# Side-chain substitutions in a minibinder against a Rhizobium DsbA family protein

The target was a DsbA family protein from Rhizobium.

Target sequence: MAQLRVPITSLDHIMGDRTAIVTIVEYGDYECPHCAAAQPILAQILAHFGSQVCLVYRHFPLVEVHPHAAAAAEAAEFAGAQGLFWQMHQAIFAHQQQLNVPLLISLAANLKLSPIDLRDALASDRFEAKVQGDFIGGVRSGVNGTPTFFVNGMRHDSPYGVATLSSAIDQAILGAAARSDDRQGER

Starting minibinder: DEKKRVIRKLAKKIKLILKEIDKLDDGQDDRKEILWYILESMLINFWKRYKDFDFYKYLKDIIKKYRKR

All structures and binding outcomes described here came from computation, and none was measured.

## Design 1: E2L

Binder Glu2, in helix 1, lay against Pro67 in a target loop. Replacing it with leucine greatly improved predicted affinity. Leu2 kept the proline contact and also reached target His68, probably because a nonpolar side chain covers these rings more favorably than a carboxylate, which prefers water. This design became the parent, the best so far and the basis for further substitutions.

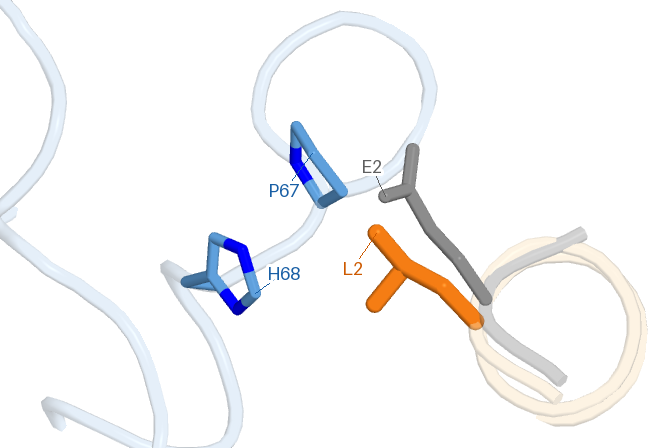
E2L beside target Pro67 and His68, with the old side chain in gray, the new one in orange and target residues in blue. In every panel, a dashed line is a polar contact in that particular model; a bond that most other predictions lack is treated as absent in the text.

## Design 2: E20D

Further along helix 1, binder Glu20 rested on target Ile136 and Arg140 and formed a salt bridge with the arginine. In a word, the prediction for E20D was worse, and by a wide margin. The model could not place the binder reliably. Aspartate keeps the charge but is one methylene shorter, so it may have lacked the necessary reach. The parent was kept.

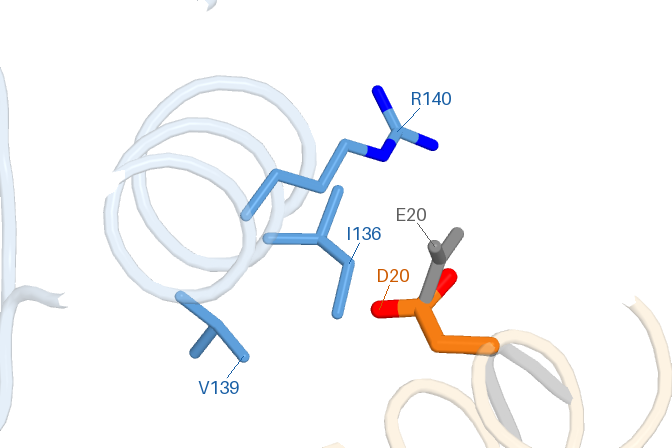
E20D laid onto the parent's pose, with target Ile136, Val139 and Arg140.

## Design 3: E20H

Histidine was tried next in place of Glu20, the binder's contact with target Ile136 and Arg140. The modelled interaction suffered badly, and E20H was dropped. His20 still touched Arg140, but without the salt bridge or the Ile136 contact, and binder Lys13 lost its salt bridge to target Glu64. The small ring apparently offered too little packing to repay what it gave up.

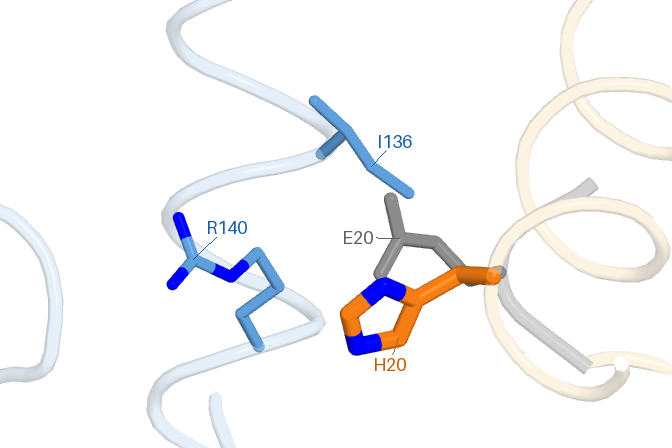
E20H with target Ile136 and Arg140.

## Design 4: L16F

Binder Leu16, in helix 1, sat against Gln132 and Ile136 on a target helix. The L16F variant was predicted to bind far less tightly than the parent. Phe16 retained only Ile136, and binder Ile38 came away from target Asn144. A rigid, bulkier ring may have fitted poorly between the helices and shifted the binder. Leucine stayed.

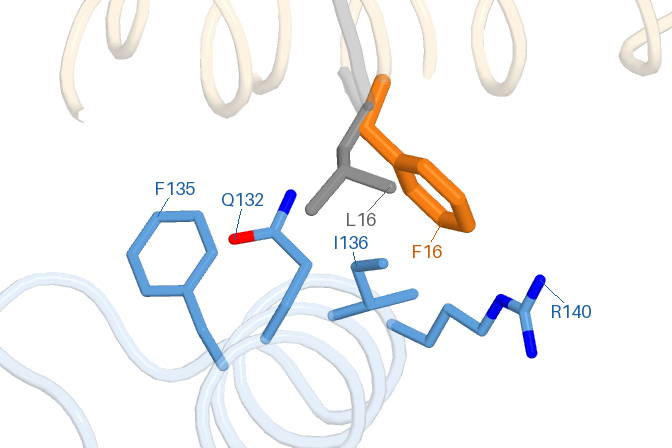
L16F with target Gln132, Phe135, Ile136 and Arg140.

## Design 5: R31L/R49K

In binder helix 2, Arg31 lay near the like charge of target Arg5, while Arg49 packed against target Val65 and hydrogen-bonded to its backbone. The pair sharply weakened predicted affinity and was discarded.

Leu31 only grazed target Arg140, and Lys49 touched Val65 without the hydrogen bond. Binder Leu35 and Ile38 now met target Val139, while Ile38 left target Asn144, suggesting that helix 2 had shifted. Removing an apparent repulsion brought no net benefit here, though neither substitution could be blamed individually.

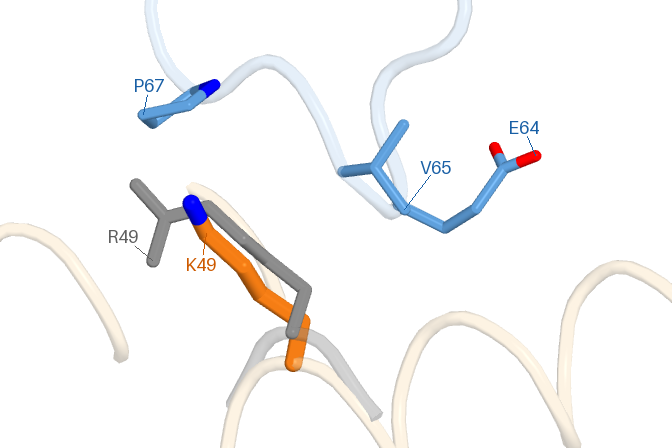
R49K with target Glu64, Val65 and Pro67.

## Design 6: L2R

Binder Leu2 covered target Pro67 and His68. The computed verdict on arginine in its place was much worse, and no dependable binding arrangement emerged. With both glutamate and arginine ranking well below leucine, this patch seemed to favor a nonpolar partner over either charge. The parent was unchanged.

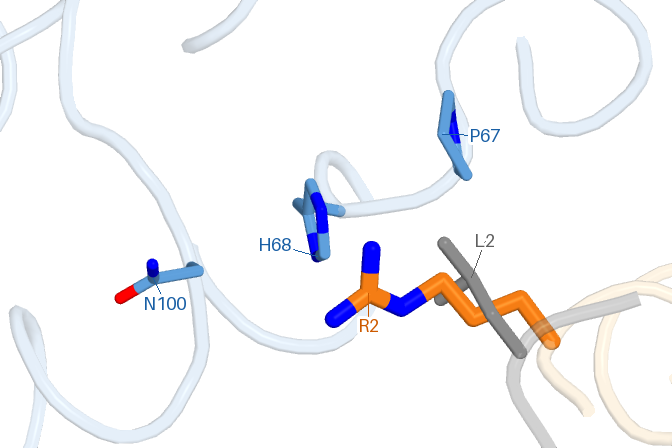
L2R with target Pro67, His68 and Asn100.

## Design 7: L2N/I34L

This design changed binder Leu2, on target Pro67 and His68, along with Ile34, a helix 2 residue with no lasting target contact. The predicted interaction deteriorated severely, leaving the binder's position uncertain. A short, polar asparagine would plausibly cover the patch poorly, in keeping with the other variants at position 2, but I34L may also have contributed. Neither was retained.

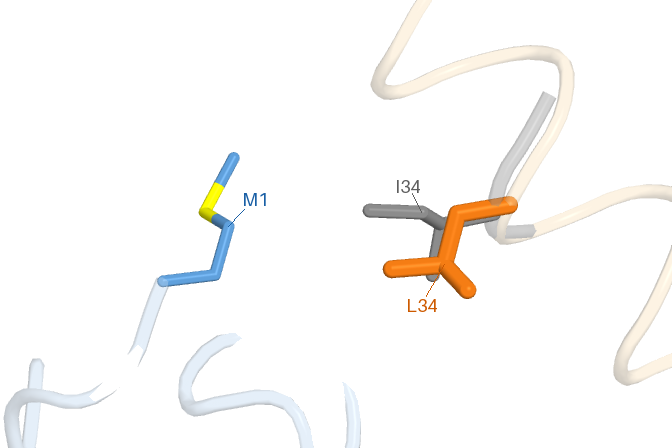
I34L laid onto the parent's pose, with target Met1.

## Design 8: R31L/N45K

Binder Arg31 was close to target Arg5, and binder Asn45, also in helix 2, touched target Val65. The double variant was expected to bind much more weakly than the parent and was set aside. It had no reliable pose from which to read contacts. R31L had now appeared in two unfavorable pairs, which cast suspicion on it without isolating its effect.

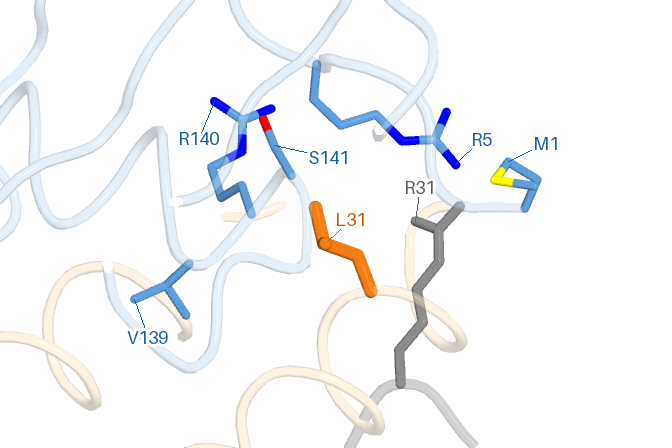
R31L with target Met1, Arg5, Val139, Arg140 and Ser141.

## Design 9: L10Q/F46N

Binder Leu10, in helix 1, brushed target Val63 and Glu64, and binder Phe46, in helix 2, brushed Glu64. Making both polar cut predicted affinity steeply, and the model settled on no clear pose. Such light contacts hardly explained the loss. One possibility is that these hydrophobic residues helped hold the binder's helices together. Both were left as in the parent.

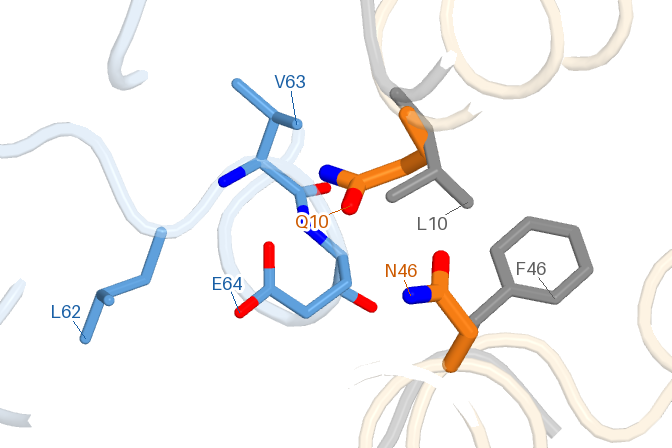
L10Q/F46N laid onto the parent's pose, with target Leu62, Val63 and Glu64.

## Design 10: K3Y/E20Y

Binder Lys3, in helix 1, made no persistent target contact, whereas Glu20 touched target Ile136 and paired with Arg140. This combination came out better in the prediction and became the new parent.

Tyr3 had no steady contact either, but Tyr20 packed against target Val139 and Arg140. Elsewhere, binder Arg5 gained a salt bridge to target Asp125 and a hydrogen bond to the backbone of target Leu122, and binder Leu10 settled against target Val63. Tyrosine, longer and broader than aspartate or histidine, may have supplied enough packing to replace the glutamate's salt bridge. A contribution from K3Y could not be excluded.

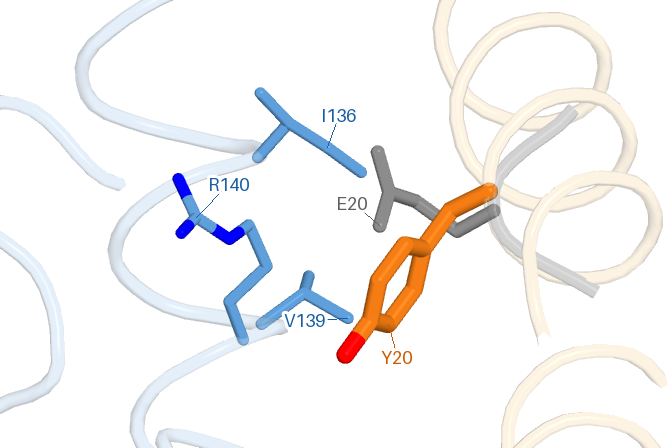
E20Y with target Ile136, Val139 and Arg140.

## Design 11: K13Q/N45K

Binder Lys13, in helix 1, hydrogen-bonded to the backbone of target Pro61, packed against Val63 and Phe135, and formed a salt bridge with Glu64. Binder Asn45 by now only skimmed target Glu64 and Val65. The modelled interaction benefited, and both substitutions were carried forward.

Gln13 gave up the salt bridge but kept the other contacts, adding packing and a hydrogen bond with target Gln132. Lys45 lay against Glu64 and Val65. Binder Lys9 and Lys12 also engaged Gln132, although Lys12 lost its salt bridges to target Asp125 and Glu128.

A neutral amide, able to donate and accept hydrogen bonds, may have suited the partly nonpolar site, while Lys45 kept a positive charge near Glu64. The credit belonged to the pair. The result also showed that N45K, earlier part of an unfavorable design, could be accommodated in this setting.

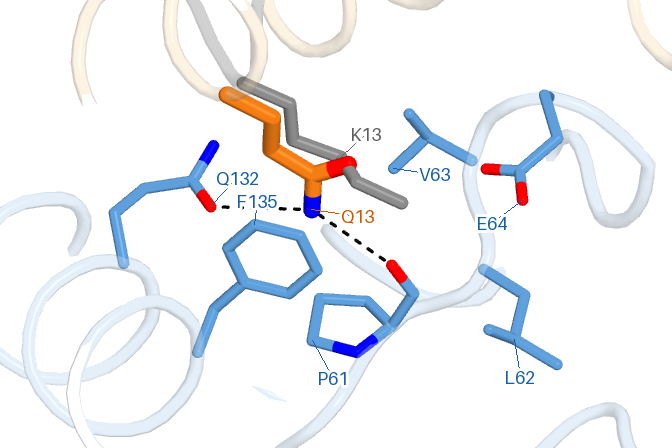
K13Q with target Pro61, Val63, Glu64, Gln132 and Phe135.

## Design 12: V6I/I38Q

Binder Val6, in helix 1, rested on target Pro67, and binder Ile38, in helix 2, on the target loop residue Asn144. The variant was predicted to bind far less well than the parent and was not pursued. Its placement was unreliable. Crowding at position 6 or lost hydrophobic packing at position 38 could have been responsible, and this design could not distinguish them.

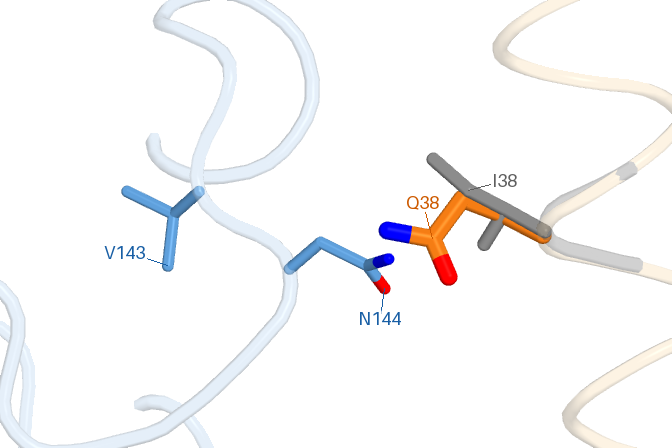
I38Q laid onto the parent's pose, with target Val143 and Asn144.

## Design 13: K15M/D61N

Neither binder Lys15, in helix 1, nor Asp61, in helix 3, touched the target consistently. The substitutions left predicted affinity about as it was. Met15 and Asn61 likewise stayed clear of the target, which probably explained why removing these charges mattered little. The parent remained in place.

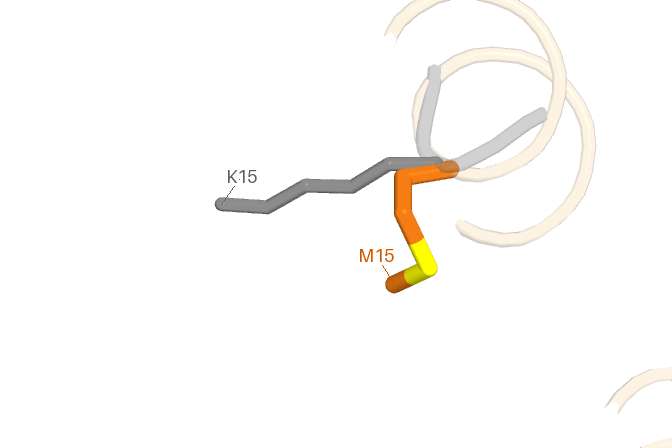
K15M, with no target residue near enough to be drawn.

## Design 14: R31A/Y58F

In the current parent, binder Arg31 packed against target Arg5 despite their like charges and hydrogen-bonded to the backbone of target Arg140. Binder Tyr58, in helix 3, had no stable target contact. The prediction for this pair was worse, so it was not adopted.

Neither new residue held a target contact. Hydrogen bonds involving binder Lys9, Arg49 and Tyr50 also disappeared, with target Gln132, Val65 and Val63 respectively. Arg31 may have been an anchor worth its electrostatic cost, although every replacement of it came with a second substitution.

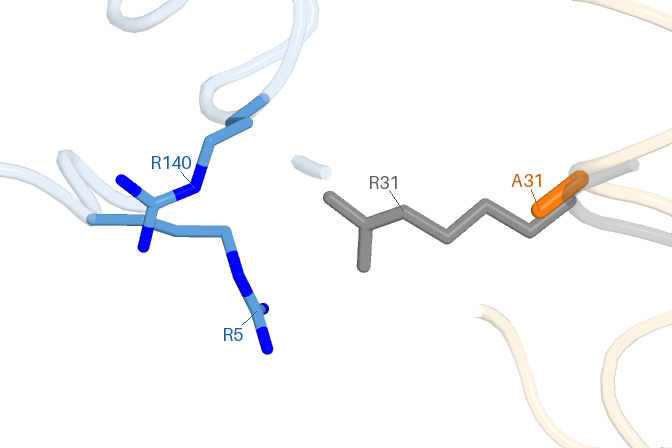
R31A with target Arg5 and Arg140.

## Design 15: R8E/K9Y

In helix 1, binder Arg8 formed a salt bridge with target Asp125. Binder Lys9 paired with target Glu74, Asp125 and Glu128, packed against Val63 and Ala70, and made a backbone hydrogen bond with Gln132. The computed interaction suffered heavily, and no trustworthy pose was found. Together the substitutions removed two positive charges and put a negative one beside an acidic patch, probably turning attraction into repulsion. Arg8 and Lys9 were kept.

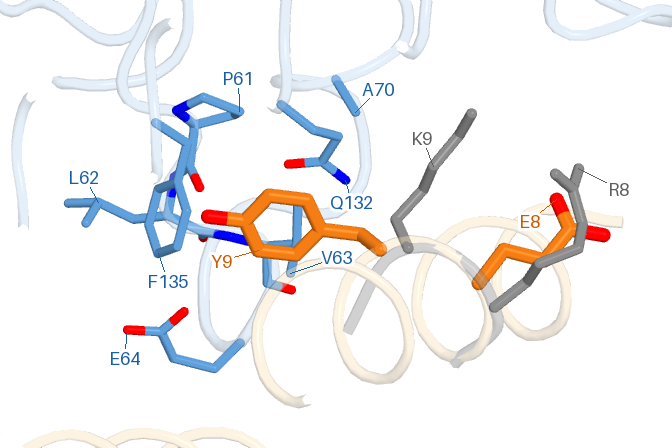
R8E/K9Y laid onto the parent's pose, with target residues including Val63, Glu64, Ala70, Gln132 and Phe135.

## Design 16: I38Q

Here binder Ile38, which packed against target Asn144, was replaced without a change at Val6. Taken alone, I38Q was predicted to bind far less tightly than the parent, again without a well-defined pose, and was rejected. It was therefore sufficient to account for the loss with V6I/I38Q, leaving the effect of V6I unknown. Although asparagine is polar, the site apparently favored a branched hydrophobic side chain, which may also have supported the binder's fold.

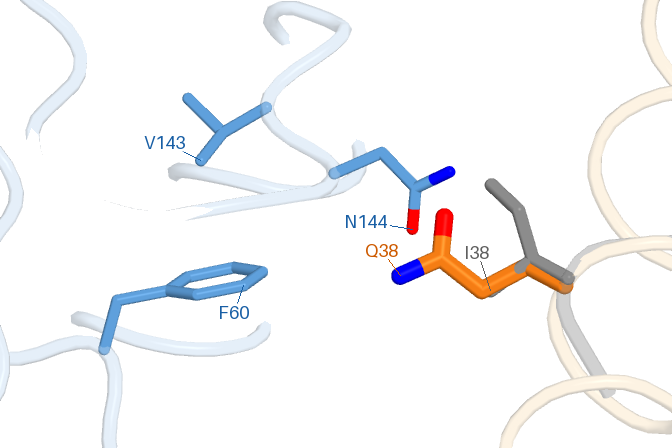
I38Q laid onto the parent's pose, with target Phe60, Val143 and Asn144.

## Design 17: A11E/R49K

Binder Ala11, in helix 1, had no regular target contact. Binder Arg49 packed against target Val65 and Pro67 and hydrogen-bonded to the Val65 backbone. Predicted affinity was essentially unchanged, and the parent stood.

Glu11 remained off the interface, and Lys49 kept only the Val65 packing. Binder Tyr50 also lost its contacts with target Val63 and Glu64. These interactions seemed dispensable here, which pointed toward R31L as the costlier part of R31L/R49K, though the parents differed.

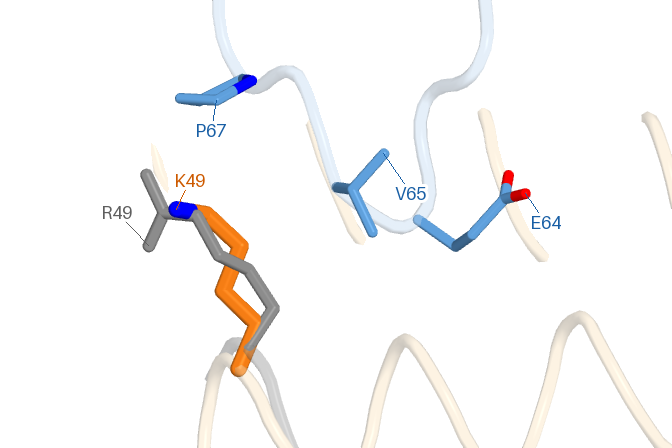
R49K with target Glu64, Val65 and Pro67.

## The final design

The best was Design 11, carrying E2L/K3Y/K13Q/E20Y/N45K. Its predicted binding was far better than that of the starting design, and its interface was modelled with confidence.

Final sequence: DLYKRVIRKLAKQIKLILKYIDKLDDGQDDRKEILWYILESMLIKFWKRYKDFDFYKYLKDIIKKYRKR

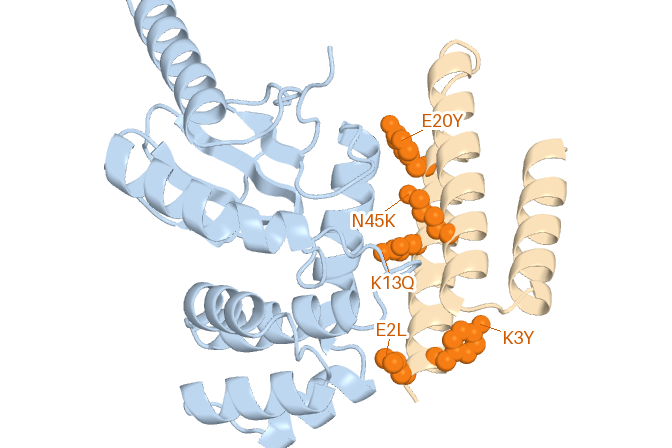
The final complex, with the target in pale blue, the binder in pale orange and side chains that differ from the start as orange spheres.

## What the target wants from a binder

The predictions favored a binder whose helix 1 carried most of the interface. Leucine at position 2, over target Pro67 and His68, was the only gain traced to a single substitution. Positive side chains at binder positions 5, 8 and 9 complemented the target's acidic Glu74, Asp125 and Glu128. Further along, the favored residues were a hydrogen-bonding glutamine at 13, between target Pro61 and Gln132, leucine at 16 against target Ile136, and tyrosine at 20 against target Arg140. Gln13 and Tyr20 each arrived as part of a pair.

On helix 2, the predictions favored hydrophobic Ile38 against target Asn144 and, less certainly, Arg31 near the target Arg140 backbone and Lys45 beside target Glu64. Binder position 49 appeared to accept arginine or lysine.

The predictions argued against charged or short polar residues at binder position 2, phenylalanine at 16, aspartate or histidine at 20, and glutamine at 38. They also disfavored stripping the positive charge from positions 8 and 9 together, or making both 10 and 46 polar. Substitutions away from the interface, at 11, 15 and 61, appeared to be tolerated but offered no predicted gain.